# Designing a nanobody against a DUF2283 domain-containing protein

The target is a bacterial DUF2283 domain-containing protein.

Target sequence: METIRATIEWTPEIDRFVLWNDDLAGRAFVPEPFGDVTDNLLLELDEHEQETGRIVGVELAILEFDRWDDLPKLDLLWQLPGQEPLPLDELLRREQRRLRQQVARAASPA

Starting nanobody, numbered sequentially along the chain: QVQLQESGGGLVQPGGSLRLSCAASGTIVRTNSMGWYRQAPGKERELVASIIPSGYLSYAESVEGRFTISRDNVKNTLYLQMNSLKPEDTAMYYCRDFRHDSWGQGTQVTVSS

This is the structural model for those sequences.
Amino acid sequence: METIRATIEWTPEIDRFVLWNDDLAGRAFVPEPFGDVTDNLLLELDEHEQETGRIVGVELAILEFDRWDDLPKLDLLWQLPGQEPLPLDELLRREQRRLRQQVARAASPA
Amino acid sequence: QVQLQESGGGLVQPGGSLRLSCAASGTIVRTNSMGWYRQAPGKERELVASIIPSGYLSYAESVEGRFTISRDNVKNTLYLQMNSLKPEDTAMYYCRDFRHDSWGQGTQVTVSS
Repeated sequence: METIRATIEWTPEIDRFVLWNDDLAGRAFVPEPFGDVTDNLLLELDEHEQETGRIVGVELAILEFDRWDDLPKLDLLWQLPGQEPLPLDELLRREQRRLRQQVARAASPA
Repeated sequence: QVQLQESGGGLVQPGGSLRLSCAASGTIVRTNSMGWYRQAPGKERELVASIIPSGYLSYAESVEGRFTISRDNVKNTLYLQMNSLKPEDTAMYYCRDFRHDSWGQGTQVTVSS
């Protein structure tokens, strides 16, 4: 099972979470839906716009995501900076809990 | 350092069209969540349109069907095509790179008969 370096792009204003494969930073890609139309794998394309089979990232509405059975089964471990590598589902569940807590605190008048 | 430069604003009659551009450097428009905001005098800045890495588009209800956000990977530029313009679309329009929380300086759009 391959380990890749990962980073998170969280954009709460548009309800968009992207888990980027940093080993493929800047690569061209095409979306492949795996649930709702806004939940996608980002599939790497080569210079001829052909799929390479590698995953550039995963994009979803993390706060409301509950279709865990639709999540792709990938043979990848995702390693955030300074953290242990995790399977995709474990990483997303942990980040969902964390972000839900952040949003709940921010809902207080500020 | 991210730099965003808007252009394409101007004075136009109701029903007219304008195309706004946001030239970017220090960031990659194709791979980032990007958006257009506007701010009318005396009002809060509001999100008008956004595009995410997959290409999924989102619009404020007030502009849906009239405005189109798009991007040009070769020019590293974000666009806002504005059709069927109304006086209430009059505002300063800003480009934003959500990934770096970066803003452009804005371009003025004035819709007046």

Every structure and every effect on binding described here comes from computation, not experiment.

## Round 1

Is the Arg30Tyr variant predicted to be the better binder?

Prediction: No, the two are comparable. Arg30, in the binder's CDR1, hydrogen-bonds to the backbone of target Arg27 and rests against Ala28. Tyrosine keeps no lasting contact with the target, which suggests that those loop interactions contribute little. The starting sequence remains the working design.

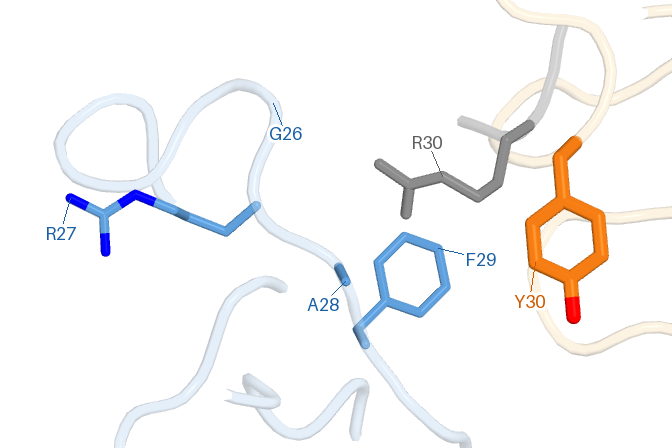
Arg30Tyr near target Arg27, Ala28 and Phe29, with the old side chain in gray, the new one in orange and target residues in blue. The close-ups each come from a single predicted structure, whose polar contacts are dashed; a bond that most other predictions lack is treated as absent in the text.

## Round 2

What would you expect from Ile52Arg and Pro53Thr in CDR2, together with Phe98Ile in CDR3?

Prediction: Expect much weaker binding. In the working design, Ile52 lies against target Arg16 and Glu59, Pro53 against Trp20 and Phe29, and Phe98 against Thr11, Glu13 and Ile14. The variant cannot be placed reliably on the target. Disturbing three packing sites at once may be too much, but no single edit can be blamed. All are dropped.

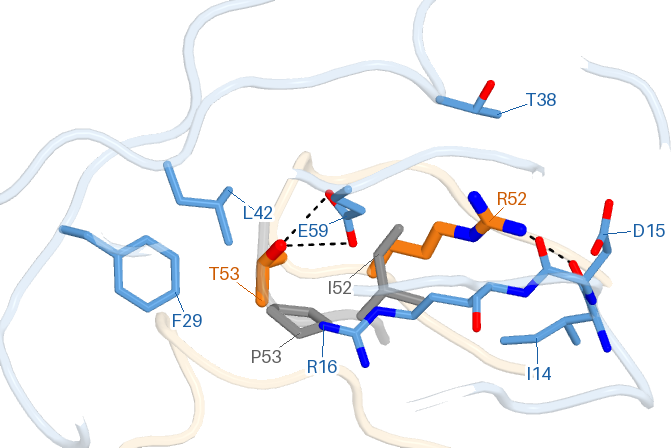
Ile52Arg and Pro53Thr with target Arg16, Phe29, Thr38 and Glu59.

## Round 3

Does Pro53Ile strengthen or weaken the complex?

Prediction: It strengthens it. Proline at this CDR2 position touches target Trp20 and Phe29. Isoleucine keeps both, adds Val18, Leu42 and Glu59, and makes a backbone hydrogen bond to Glu59. Its branched side chain probably fills this largely hydrophobic patch on the target's strands more completely. Elsewhere, binder Ile52 gains target Thr38, while binder Ser50 loses target Ile14. Ile53 joins the working design.

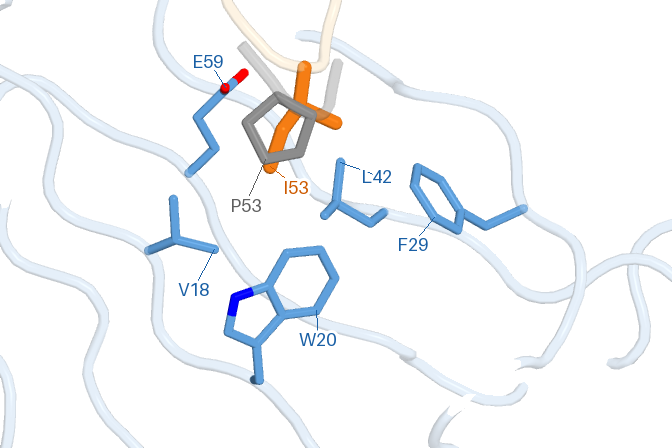
Pro53Ile among target Val18, Trp20, Phe29, Leu42 and Glu59.

## Round 4

Does Thr31His compromise binding?

Prediction: It doesn't; it strengthens it. Both residues at this CDR1 position lean on target Phe29, so the gain involves no new partner. Histidine's flat, polar ring may fit beside the aromatic ring better than threonine does, although the contacts alone cannot show that. His31 is carried forward.

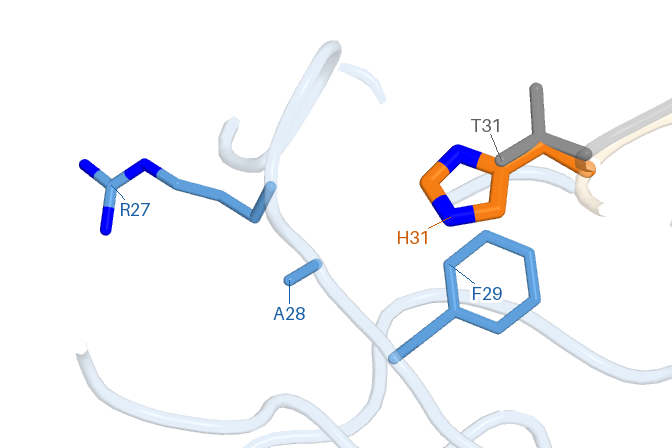
Thr31His beside target Arg27, Ala28 and Phe29.

## Round 5

Is the Ser54Phe variant predicted to bind better than the working design?

Prediction: No, it is far worse. Ser54 in CDR2 sits against target Pro31 and hydrogen-bonds to Asn40. With phenylalanine, no dependable binding arrangement emerges. The large ring cannot reproduce the hydroxyl's bond and probably has too little room here. Serine stays.

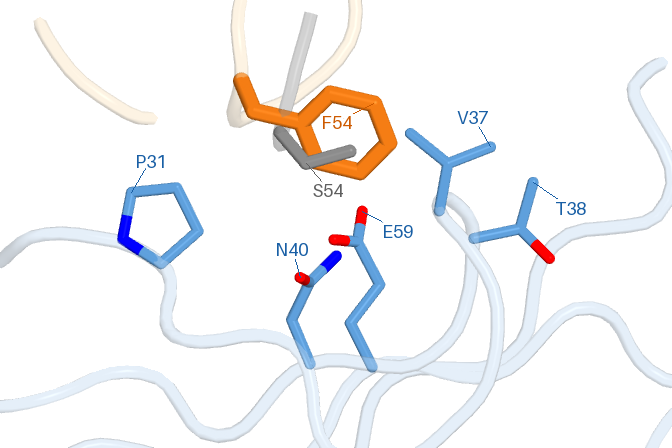
Ser54Phe with target Pro31, Val37, Thr38, Asn40 and Glu59.

## Round 6

What would you expect if Arg30Phe were applied to the binder?

Prediction: Expect stronger binding, probably. In the current working design, Arg30 no longer holds a steady contact with the target, and phenylalanine makes none either. The contacts therefore leave the gain unexplained, though an indirect effect on CDR1 is possible. The similar tyrosine was neutral in round 1, in a different background, so this is no general rule about aromatic rings. Phe30 is kept.

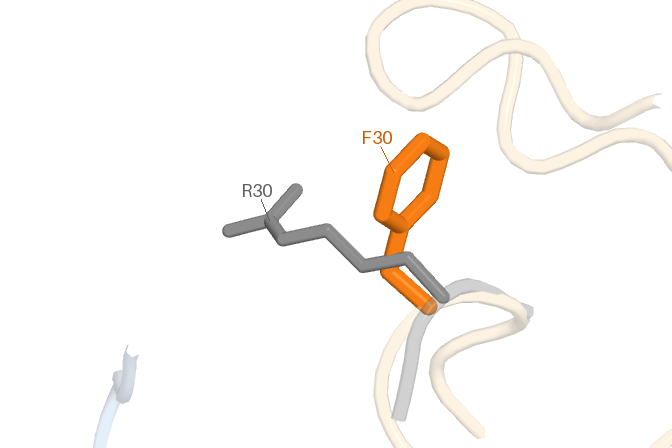
Arg30Phe, with no target residue close enough to be drawn.

## Round 7

Does Ser54Gly strengthen or weaken the complex?

Prediction: It weakens it. In this model Ser54 touches target Pro31, hydrogen-bonds to Asn40 and Glu59, and also bonds to Glu59 through the backbone. Glycine has no side chain and retains only the backbone bond. Losing the small polar group is a plausible cost in this background. The edit is set aside.

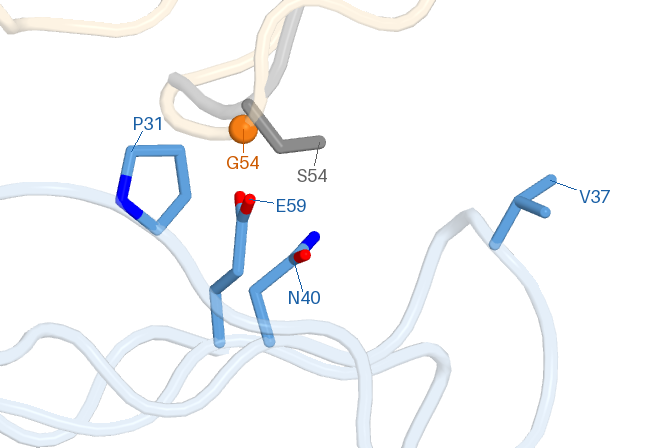
Ser54Gly near target Pro31, Val37, Asn40 and Glu59.

## Round 8

Does Ser58Lys compromise binding?

Prediction: Yes, binding is compromised. Neither serine nor lysine at this CDR2 position engages the target consistently. Binder Arg99 even gains a backbone hydrogen bond to target Glu9, so the contacts do not account for the decline. Added positive charge is evidently no automatic benefit, even against an acidic target. Ser58 remains.

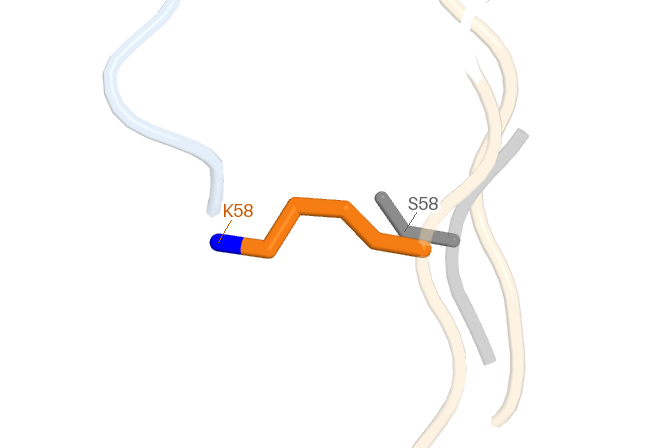
Ser58Lys, with no target residue near enough to appear.

## Round 9

Is a variant combining Ile28Asn, Val29Ile and Ser54Gly predicted to be the better binder?

Prediction: Yes, it is predicted to be better. Binder positions 28 and 29, in CDR1, have no stable target contact before or after. Gly54 again gives up serine's side-chain contacts with target Pro31, Asn40 and Glu59, keeping the backbone bond to Glu59.

Because Ser54Gly alone was unfavorable on the same working design, the CDR1 pair appears to offset its cost or change its effect, perhaps through loop shape. Neither CDR1 edit can be credited individually. All three are carried forward.

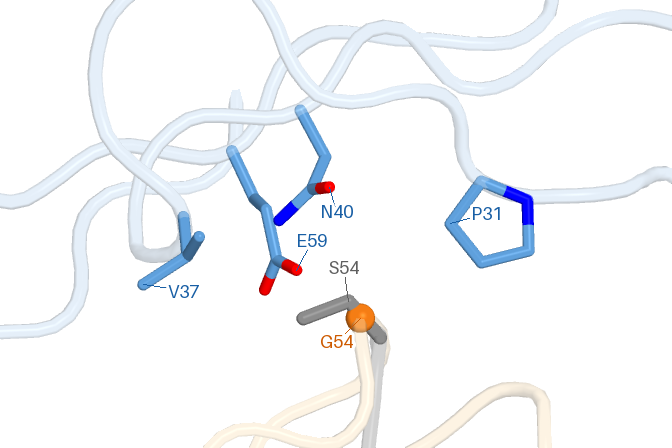
The Ser54Gly edit of this combination, with target Pro31, Val37, Asn40 and Glu59.

## Round 10

What would you expect from Ile52Tyr, Gly54Asp and Arg99Gln together?

Prediction: Expect a large loss of binding. Beforehand, Ile52 meets target Arg16, Thr38 and Glu59, Gly54 bonds through the backbone to Glu59, and Arg99 in CDR3 lies against Glu9 and Trp20. Afterward, the binder's position is too uncertain to assign contacts.

Tyrosine may crowd its site, aspartate may repel Glu59, and glutamine removes a positive charge near Glu9. These possibilities cannot be separated, and none of the edits is kept.

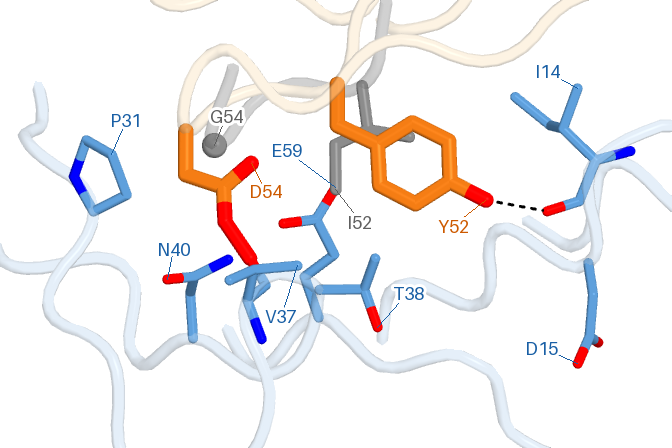
Ile52Tyr and Gly54Asp with target Ile14, Pro31, Thr38, Asn40 and Glu59.

## Round 11

Does Ser33Arg strengthen or weaken the complex?

Prediction: It weakens it greatly. Ser33 in CDR1 only grazes target Ile14, Arg16 and Glu59, and the arginine variant finds no convincing docked arrangement. Although arginine could in principle pair with Glu59, it likely brings too much bulk, along with a like charge close to Arg16. The working design keeps serine.

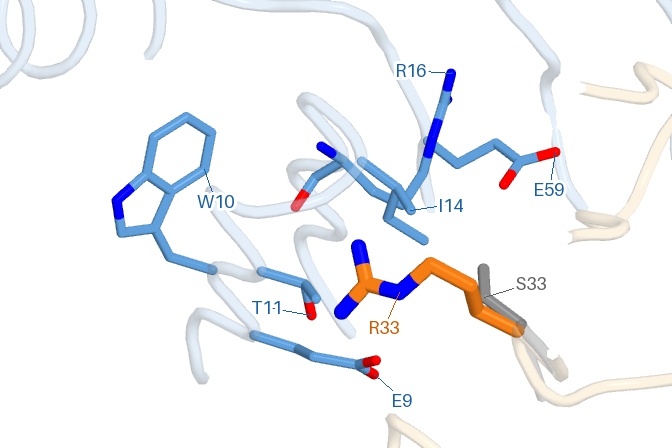
Ser33Arg laid onto the earlier design's pose, near target Thr11, Ile14, Arg16 and Glu59.

## Round 12

Does His31Ile compromise binding?

Prediction: Yes, severely. Isoleucine still touches target Phe29, as histidine does, and binder Ile53 regains a contact with target Val18 that had lapsed in the working design. Nothing in those contacts explains such a large drop. Isoleucine, like the original threonine, branches close to the backbone and may fit this spot less well than a flat ring. His31 is retained.

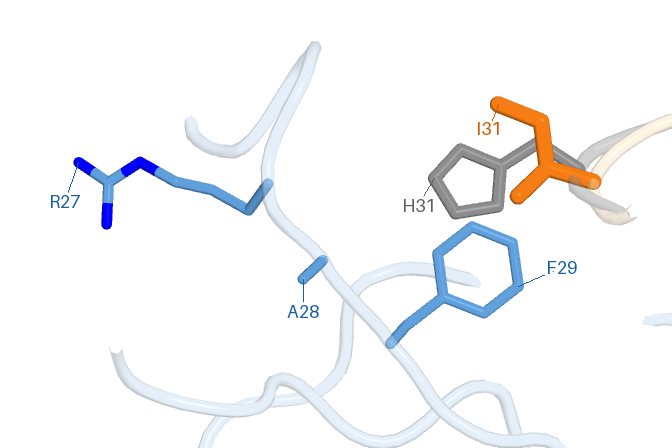
His31Ile beside target Arg27, Ala28 and Phe29.

## Round 13

Is the Ile53Ala variant predicted to be the better binder?

Prediction: No, it is much worse. Ile53 reaches target Trp20, Phe29, Leu42 and Glu59, with a backbone hydrogen bond to Glu59. Alanine keeps only Trp20 and loses the bond, while binder His31 picks up target Ala28. Together with round 3, this suggests that the patch needs a hydrophobic side chain with enough reach to fill it. Isoleucine stays.

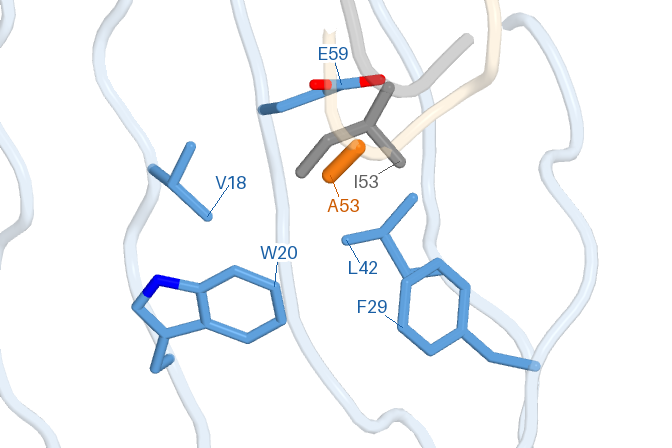
Ile53Ala among target Val18, Trp20, Phe29, Leu42 and Glu59.

## Round 14

What would you expect if His31Phe were applied to the binder?

Prediction: Expect weaker binding, likely. Phenylalanine preserves histidine's contact with target Phe29 and adds Ala28, so touching more of the target is not sufficient. The decline is smaller than with isoleucine, consistent with a preference for a ring, while histidine's smaller size or polarity may give it the advantage. The edit is not adopted.

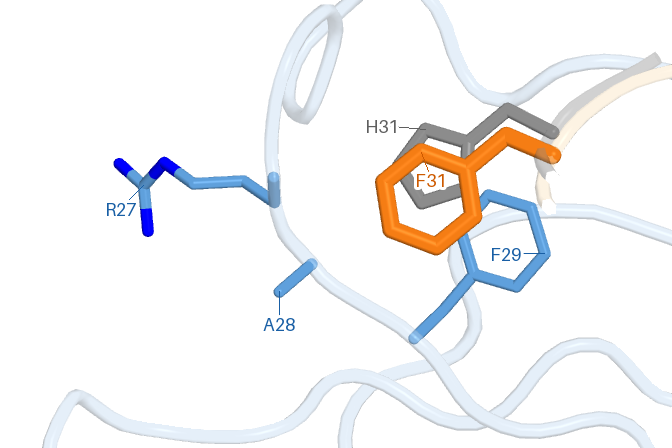
His31Phe next to target Arg27, Ala28 and Phe29.

## Round 15

Does Ile52Val strengthen or weaken the complex?

Prediction: It does neither. Valine, one carbon shorter, still rests against target Arg16 and Glu59 but no longer reaches Thr38. That contact appears dispensable, and either branched hydrophobic residue can presumably lie along the nonpolar parts of the two charged side chains. The working design keeps Ile52.

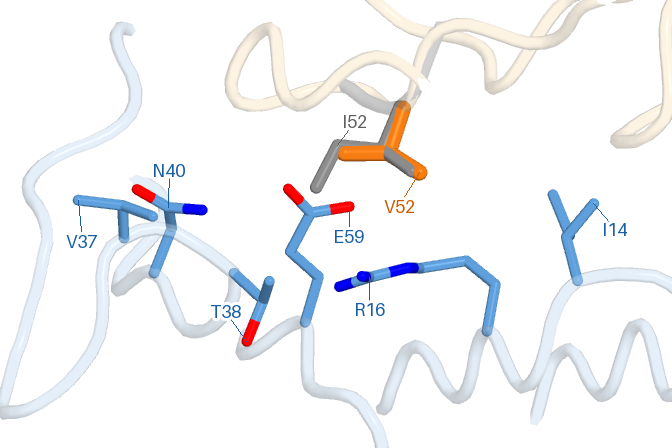
Ile52Val with target Arg16, Thr38 and Glu59.

## Round 16

Does the combination of His31Arg, Ser33Lys and Gly54Asp compromise binding?

Prediction: Yes, heavily. The edits replace His31 against target Phe29, Ser33 at the fringe of Ile14, Arg16 and Glu59, and Gly54 with its backbone bond to Glu59. The variant yields no trustworthy model of the complex. Lysine may be too long for position 33, as arginine seemed to be, and aspartate again risks repulsion from Glu59. The cause cannot be isolated, and all three are discarded.

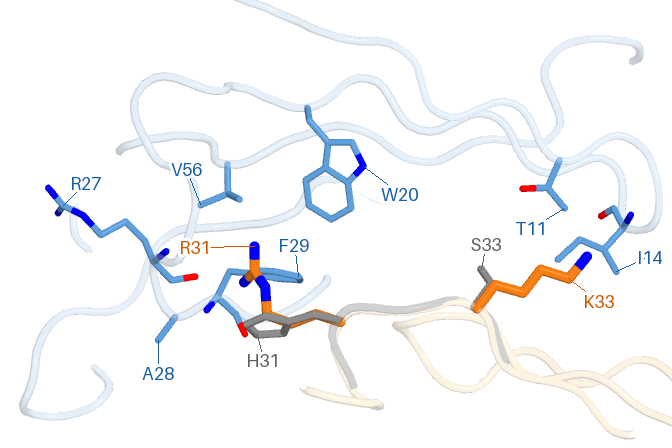
His31Arg and Ser33Lys laid onto the earlier design's pose, near target Ile14, Trp20, Ala28 and Phe29.

## Round 17

Is the Phe98Val variant predicted to be the better binder?

Prediction: No, it is worse. Both side chains at this CDR3 position touch target Thr11 and Ile14. The partners are unchanged, but the smaller valine probably covers less of their nonpolar surface than the ring does. Phe98 remains.

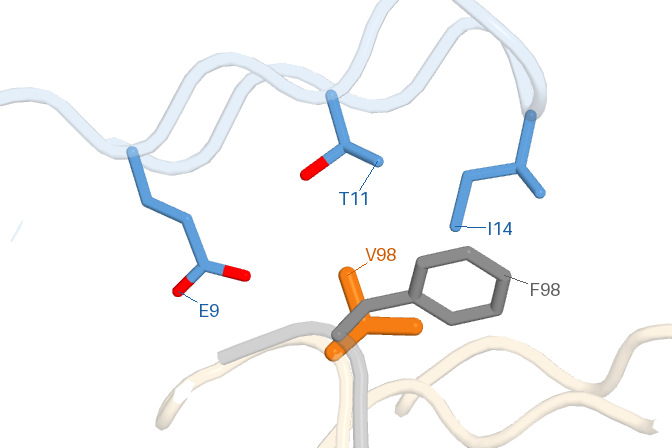
Phe98Val near target Glu9, Thr11 and Ile14.

## What does this target want from a binder?

The best design is the one from round 9, which carries Ile28Asn, Val29Ile, Arg30Phe, Thr31His, Pro53Ile and Ser54Gly. It is predicted to bind far better than the starting nanobody, with a confidently modelled interface.

Final sequence: QVQLQESGGGLVQPGGSLRLSCAASGTNIFHNSMGWYRQAPGKERELVASIIIGGYLSYAESVEGRFTISRDNVKNTLYLQMNSLKPEDTAMYYCRDFRHDSWGQGTQVTVSS

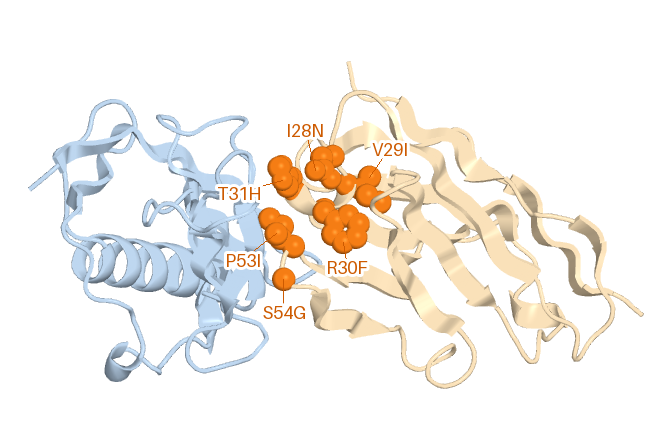
The whole final complex, with the target in pale blue, the binder in pale orange and side chains that differ from the start as orange spheres.

The predictions favor a substantial hydrophobic side chain at binder position 53, where isoleucine covers target Trp20, Phe29 and Leu42 and makes a backbone bond to Glu59. Beside it, position 52 accepts isoleucine or valine against Arg16 and Glu59. Histidine is the best residue tried at position 31, facing target Phe29, and phenylalanine is preferred to valine at position 98, facing Thr11 and Ile14.

Small residues are favored at binder positions 33 and 54. Serine at 54 does better than glycine in the single comparison, and glycine comes out ahead only in company with Asn28 and Ile29. Those two residues and Phe30 belong to predicted gains that direct contacts do not explain.

The modelled interface also includes binder Tyr56 against target Val37 and Thr38, a salt bridge from binder Arg96 to target Glu13, and binder Arg99 against target Glu9 and Trp20. None of these is edited alone, so their individual importance is untested.

The predictions argue against shrinking positions 53 or 98, replacing His31 with a purely hydrophobic residue, placing lysine at 58, and forcing bulky side chains into positions 33 or 54.